Antibody Fv variants against a cyanobacterial YopX domain protein

The site on this YopX protein domain-containing protein from Cyanobacteriota posed a problem of mixed chemistry. Its strands interspersed charged side chains, mostly arginines, with glycines that left the backbone exposed, while its loops offered prolines, small polar residues and a phenylalanine. A binder had to cover the nonpolar surfaces without burying charges or hydrogen-bonding groups unpaired.

The consequences of every swap were read from a modelled interface, so structures and outcomes alike were computed, not measured.

Target sequence: MKTRTTNNISGCWLGTYWQAGQPIRFEATLVQGGSVVDGRILDANYLGESSMRGELLGHRIFFIKRYLTTSPNPIRYSGTLTEDGNYMCGHWRIGSFDSGRWEAYRGYDALSEELSVLVTTHPLIRAASIEDDVLEI

Starting antibody Fv: VH: QVQLVQSGAEVKKPGSSVKVSCKASGYTFTSYSIHWVRQAPGQGLEWMGEIFSGTGTTDYNQRFKGRVTITADESTSTAYMELSSLRSEDTAVYYCARFSRIGGEKTVIWGQGTLVTVSS VL: DIVMTQTPLSLSVTPGQPASISCRSSQSLSDFDGDDNRHWYLQKPGQSPQLLIYEASNRASGVPDRFSGSGSGTDFTLKISRVEAEDVGVYYCMQDSYGPFTFGQGTKLEIK

Predicted complex (target, then binder):
């Protein structure tokens, strides 16, 4: 068993969950103390920010996700952490009928990288300087 | 067209194990969970656990703590429920079921049930 | 564990008459802001259970409109406006808000 990130998932994670076949991206910031994991998750859709709390037991993770303002339903996540500690995947559910797959990769400096990507690839932000020259159009 | 077909009835002695199969057809097996529910004679329904077939991820009712193991074989589209250290109280009909939301509607497809009798 | 308590446990009804079955949970299942995670199942004699009502009030596909459900908080009710012979069986309420998922003890419906 490798010990690099063994049984510690604190940090930033970038992931995707699927609902009715539709992928939704998310970013998570996790803090782990002992077996207990706590954190915040931000979806790339209107549901927005959620809190999470759960446990990592060996390579198995279990947590409850709750949106802060949008949807009240607790969402049960379960999954498995890879031996190198850089990937998790599993299953989410709401009750007995709603379920899907999820996955997450350990992020680097996800907020800084996403802001950098937004600045460099988002036409409105870049075009703002150009738009000042052609505002009369 | 969706079907769940379970293995046949079994008679077991106390302390042994039983493994019930649930063969799925008519849908993409790896896209849905299979739940296991049992019913003792003359009694109600009891949820045992579930497996999401695509990842093998399980969740169990803790009253069966360590005695129940649910697995899935993607290559045969078959889920299994194994119950160990059998007691006479485990005599029941065991059902598998697929719970899903399709087109906004909730649906449940049940297997036919498997009677497991535990007696000396 | 959430305890689901049904009343009555047995019901004998003349064909064509209404029937009503109550279910009470040991804690609120509406979760102040949440979807209703309460369902009704029917198990006809010799058959597997079948879903009748999901999310307290929605009829499952193929379920006649004489079946209706309502309720919130800890209480919910299944009503049959006019009982028919095919309605014989055991009715179970069920919750899937909190694990483990739990069923009521059942209400046996008979034709008088």

The prefixes H: and L: mark the binder's heavy and light chains, and residues without a prefix belong to the target. Numbering runs sequentially along each chain and follows no antibody scheme. Each candidate was made from the current lead and compared with it, beginning with the starting Fv.

1. L:Asp31Ala, in CDR-L1, left predicted binding essentially unchanged. The aspartate had only grazed Pro72, and alanine made no consistent contact with the target. Elsewhere, H:Asp59 lost its salt bridge to Arg76. The carboxylate at this edge of the interface appeared to contribute little, and the starting Fv remained the current lead.

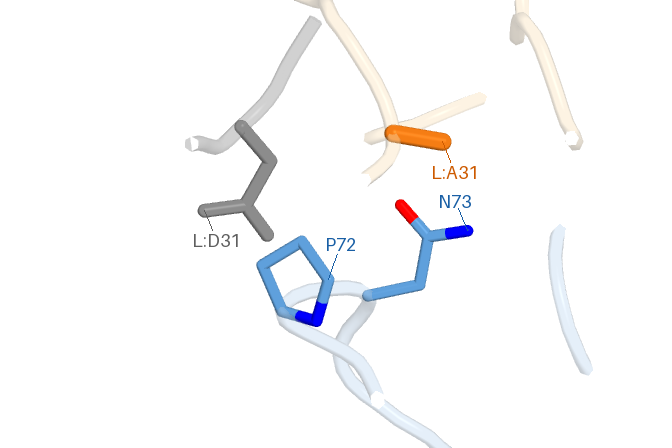
L:Asp31Ala beside Pro72 and Asn73, with the old side chain in gray, the new one in orange and target residues in blue. Each close-up shows one of several predicted models, with close polar atoms joined by dashes; some don't hold up in repeat predictions, and the text doesn't count them.

2. L:Asp96Leu, in CDR-L3, ranked far worse. The aspartate had rested against Gly95 and Ser96, hydrogen bonding to both the backbone and the side chain of the serine. The leucine variant could not be placed on the target with confidence, so its contacts were unknown. A hydrocarbon side chain cannot make those hydrogen bonds, which probably accounted for the drop.

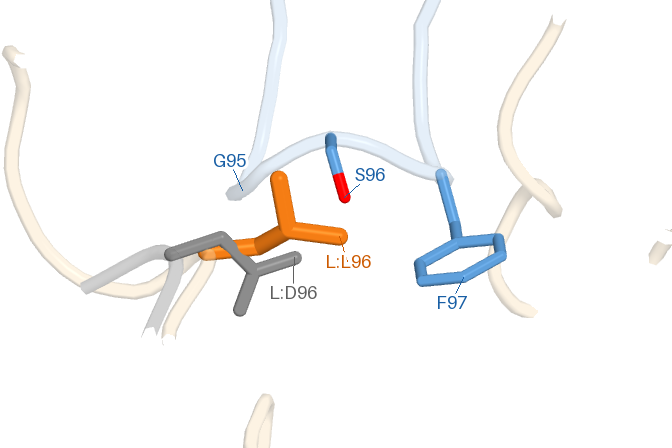
L:Asp96Leu with Gly95, Ser96 and Phe97 of the target.

3. With L:Asp96Thr at the same position, predicted binding was greatly reduced. Again no reliable complex emerged. Threonine can form hydrogen bonds, but it is neutral, branched near the backbone and shorter in reach than aspartate. Together, the two swaps suggested that Ser96 called for a well-placed carboxylate and that polarity alone was insufficient. L:Asp96 stayed.

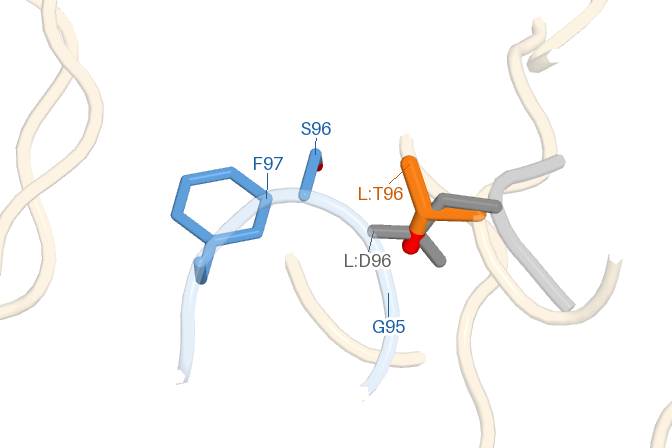
L:Asp96Thr alongside the target loop from Gly95 to Phe97.

4. The CDR-L3 swap L:Phe101Tyr ranked about level with the current lead. Phenylalanine had lain against Arg93, Gly95 and Ser96. Tyrosine kept the latter two contacts and added a hydrogen bond to the Gly95 backbone, but no longer leaned on Arg93. The gain and loss may have cancelled, and the swap was not carried forward.

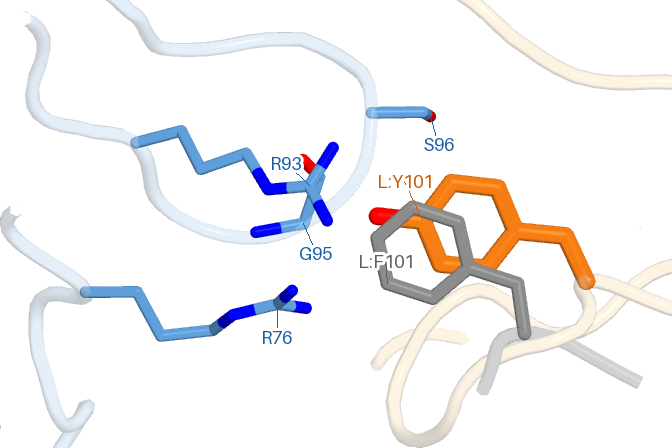
L:Phe101Tyr among Arg76, Arg93, Gly95 and Ser96.

5. Predicted binding improved with H:Arg101Ser, in CDR-H3. Arginine had contacted Asp98 and formed a salt bridge with it. Serine hydrogen bonded to that aspartate instead and sat against Phe97, while H:Phe52 gained a contact with the target's Arg101. The smaller side chain plausibly let the loop settle closer while still giving Asp98 a polar partner. This candidate became the current lead.

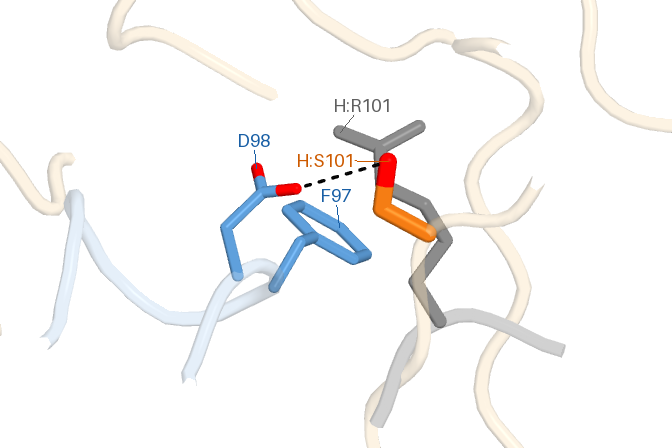
H:Arg101Ser next to Phe97 and Asp98.

6. L:Ser97Leu, in CDR-L3, ranked better. Serine had made no lasting contact, whereas leucine reached Pro74. A proline ring offers a nonpolar surface that suits an aliphatic side chain, a likely source of the gain. Contacts also appeared between H:Glu50 and His91 and between H:Thr57 and Gly90. The leucine was carried forward.

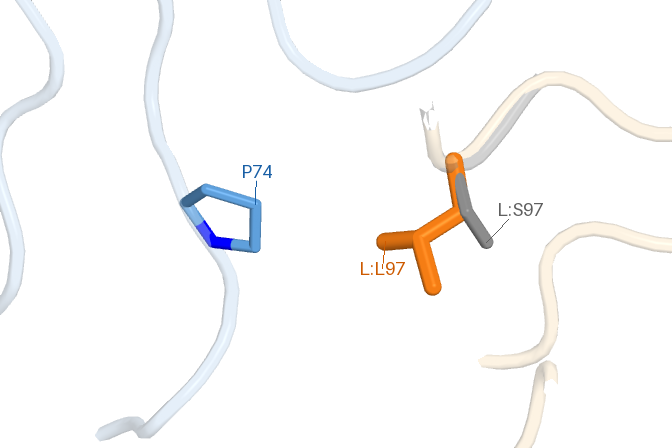
L:Ser97Leu shown with the target's Pro74.

7. H:Lys106Met, in CDR-H3, sharply reduced predicted binding. Lysine had done two jobs, lying along Phe97 and forming a salt bridge with Asp98, and methionine preserved only the first. In CDR-H2, H:Glu50 lost its hydrogen bond and packing with His91, and H:Thr57 shifted its packing from Gly90 to His91. The charge seemed important, perhaps especially because the other salt bridge to Asp98 had gone with H:Arg101. Lysine was retained.

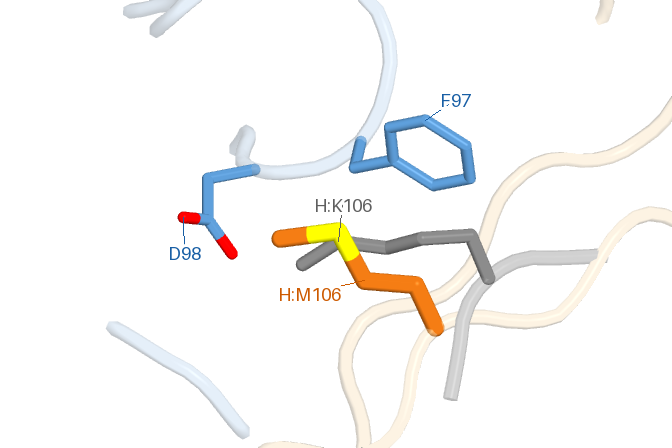
H:Lys106Met with Phe97 and Asp98 in view.

8. The candidate carrying H:Thr57Gln, in CDR-H2, ranked much worse. Threonine had fitted against Gly79 and Gly90 and hydrogen bonded to both the backbone and side chain of His91. Glutamine touched Gly90 and His91 but bonded to Arg60 instead. H:Glu50 came away from His91 and H:Phe52 from the target's Arg101, although H:His35 gained a hydrogen bond to the Ser96 backbone. The longer side chain probably disturbed a close fit over the glycines, and the current lead stood.

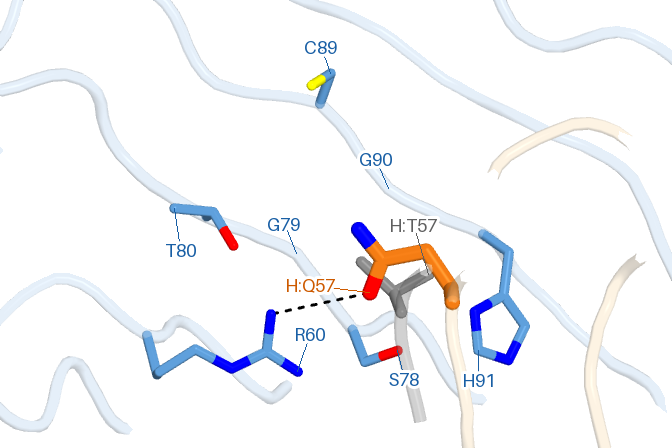
H:Thr57Gln over the strand residues Arg60, Gly79, Gly90 and His91.

9. L:Asn37Tyr, in CDR-L1, improved predicted binding. Asparagine had only brushed Asn73 and Gly95. Tyrosine hydrogen bonded to Asn73 and pressed against Ile94 and Gly95, apparently spanning a gap that the shorter residue had left open. A close approach between the negative charges of L:Glu55 and Asp98 also disappeared, which may have helped. This candidate took over as the current lead.

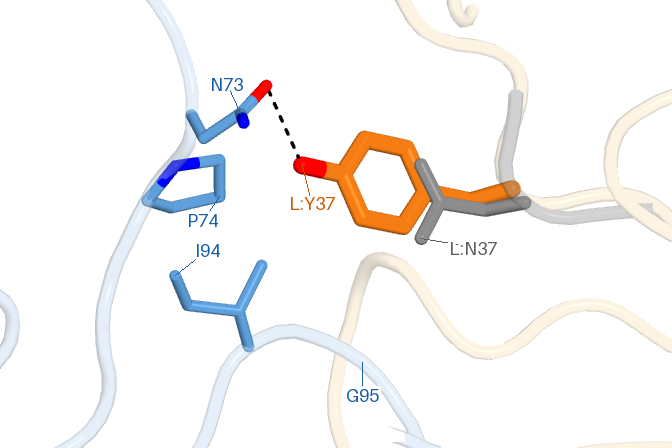
L:Asn37Tyr near Asn73, Pro74, Ile94 and Gly95.

10. Predicted binding was much reduced by H:Thr57Leu, in CDR-H2. Leucine still met Gly90 but gave up the Gly79 contact and the hydrogen bonds to His91. H:Glu50 also lost hold of His91, and H:Phe52 parted from Ser99. Since a polar and a nonpolar replacement had both fared badly, this position seemed to need threonine's combination of small size and a hydroxyl. The swap was dropped.

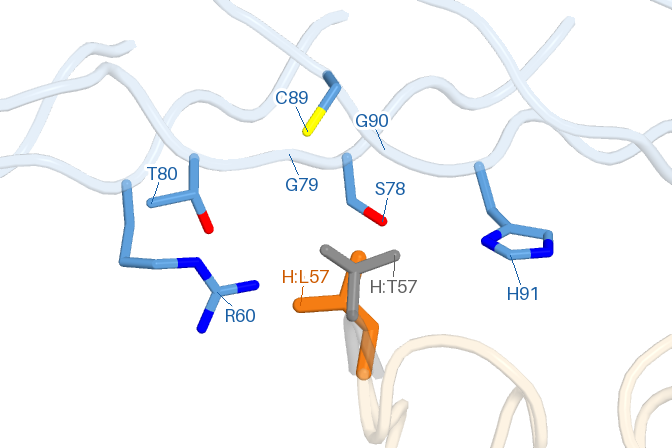
H:Thr57Leu with Gly79, Gly90, His91 and neighboring target residues.

11. H:Tyr32Trp, in CDR-H1, ranked worse. Tyrosine had made marginal contact with Ser99, and tryptophan merely skimmed Phe97 and Ser99. Elsewhere, L:Asp33 gained a contact with Pro72. The larger ring found no substantial surface to cover, but the contacts did not explain the decline. Tyrosine was kept.

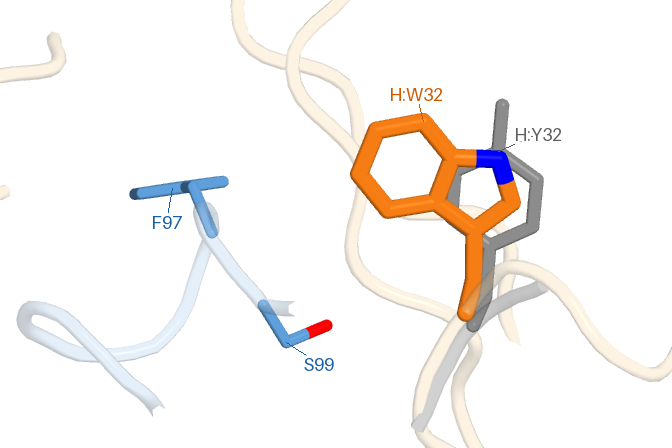
H:Tyr32Trp beside Phe97 and Ser99.

12. H:Thr55Lys, in CDR-H2, brought a large reduction in predicted binding. Threonine had nestled against Gly90 and the target's Arg101, while the lysine variant had no dependable pose to inspect. A long, positive side chain might have been crowded there or repelled by the arginine, and this candidate could not separate those explanations. The current lead was left as it was.

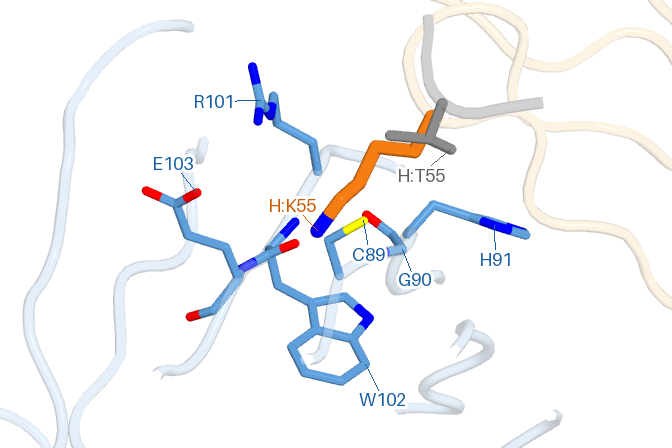
H:Thr55Lys with target residues including Gly90, His91, Arg101 and Glu103.

13. L:Phe101Val, in CDR-L3, ranked far worse. Where the ring had covered Arg93, Gly95 and Ser96, valine scarcely reached Ser96. Among other shifts, H:Glu50 lost its contacts with His91 and leaned on Arg93, H:Phe52 left the target's Arg101, and L:Glu55 again approached the like charge of Asp98. Given that tyrosine had been tolerated earlier, the position appeared to need the bulk of an aromatic ring. Phenylalanine stayed.

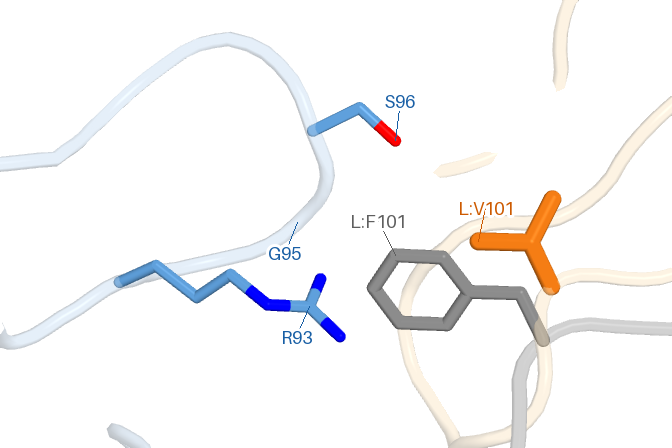
L:Phe101Val facing Arg93, Gly95 and Ser96.

14. With H:Thr107Phe, in CDR-H3, predicted binding was strongly reduced. Threonine had made only glancing contact with Phe97, and the variant's placement on the target was uncertain. So slight a contact did not explain the loss. One possibility was that a bulky ring disturbed the loop holding H:Lys106 and H:Val108 against Phe97. The swap was not kept.

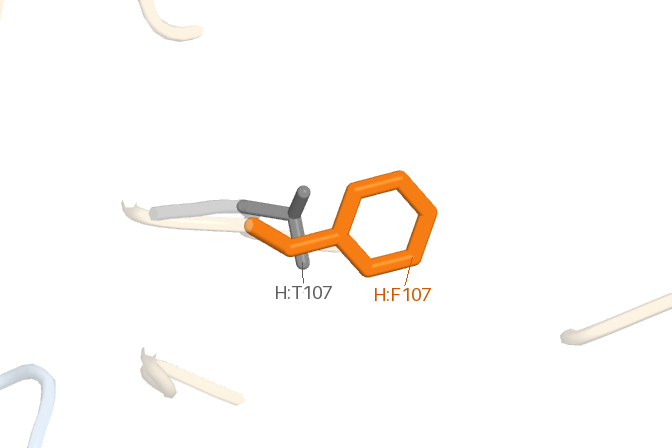
H:Thr107Phe, with no target residue near enough to be drawn.

15. The CDR-H3 swap H:Phe99Tyr ranked much worse. Both rings lay against Ser96 and Phe97, so the local contacts offered no explanation. Farther away, H:Glu50 lost its hydrogen bond and packing with His91, and H:Thr57 lost touch with Gly79. Making room for the hydroxyl may have shifted the heavy chain on the target. The current lead kept its phenylalanine.

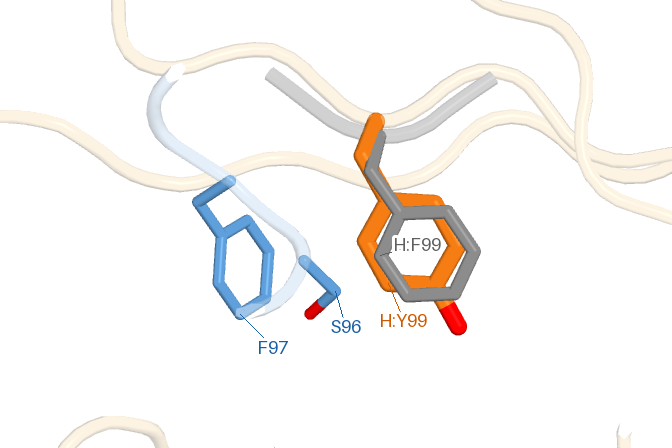
H:Phe99Tyr together with Ser96 and Phe97.

16. H:Thr107Tyr, in CDR-H3, greatly reduced predicted binding. Like threonine, tyrosine hardly touched Phe97, and the only loss elsewhere was the packing of H:Asp59 against Arg76. These changes did not account for so large a drop. The similar outcomes of both aromatic swaps hinted at a constraint within the antibody itself, and threonine was retained.

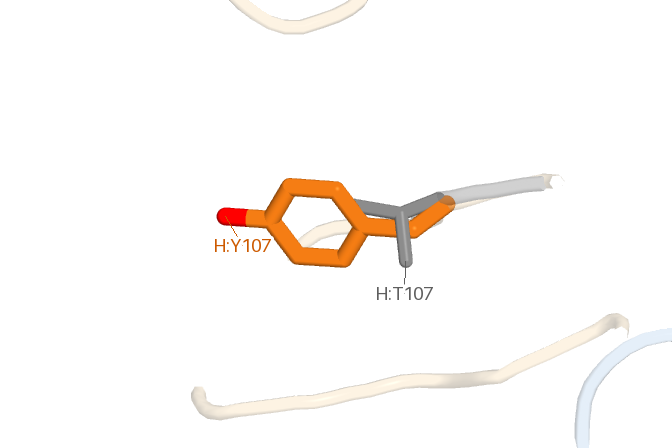
H:Thr107Tyr, without any target residue in drawing range.

The best design overall was candidate 9, which combined H:Arg101Ser, L:Ser97Leu and L:Asn37Tyr. It ranked far better than the starting Fv, and its interface was predicted with confidence.

Final antibody Fv: VH: QVQLVQSGAEVKKPGSSVKVSCKASGYTFTSYSIHWVRQAPGQGLEWMGEIFSGTGTTDYNQRFKGRVTITADESTSTAYMELSSLRSEDTAVYYCARFSSIGGEKTVIWGQGTLVTVSS VL: DIVMTQTPLSLSVTPGQPASISCRSSQSLSDFDGDDYRHWYLQKPGQSPQLLIYEASNRASGVPDRFSGSGSGTDFTLKISRVEAEDVGVYYCMQDLYGPFTFGQGTKLEIK

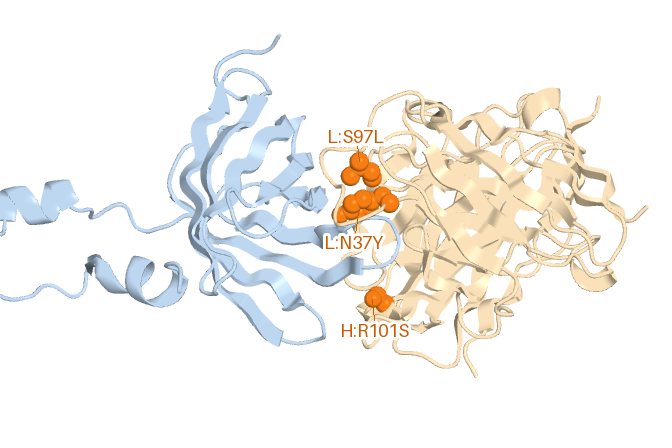
The whole final complex, with the target in pale blue, the binder in pale orange and side chains that differ from the start as orange spheres.

The predictions favored a binder that enclosed the stretch from Gly95 to Asp98. At Gly95 and Ser96, this meant a carboxylate at L:96 and an aromatic ring at L:101. Phe97 was surrounded by H:Phe99, H:Val108, L:His39, L:Leu51 and L:Tyr54, of which only the first was varied. Asp98 was best served by a small hydrogen-bonding residue at H:101 and a positive charge at H:106. Nearby, the predictions rewarded longer reach, with leucine at L:97 meeting Pro74 and tyrosine at L:37 linking Asn73 to Ile94 and Gly95.

Over the glycines of the strands, the models preferred compact threonines at H:55 and H:57, the latter hydrogen bonded to His91. H:Phe52 supplied packing, and H:Glu50 and H:Asp59 paired with target arginines, although none of these three was varied. The predictions argued against lengthening those threonines, removing the charge at L:96 or H:106, shrinking L:101, adding a hydroxyl at H:99, and placing tryptophan at H:32 or an aromatic ring at H:107.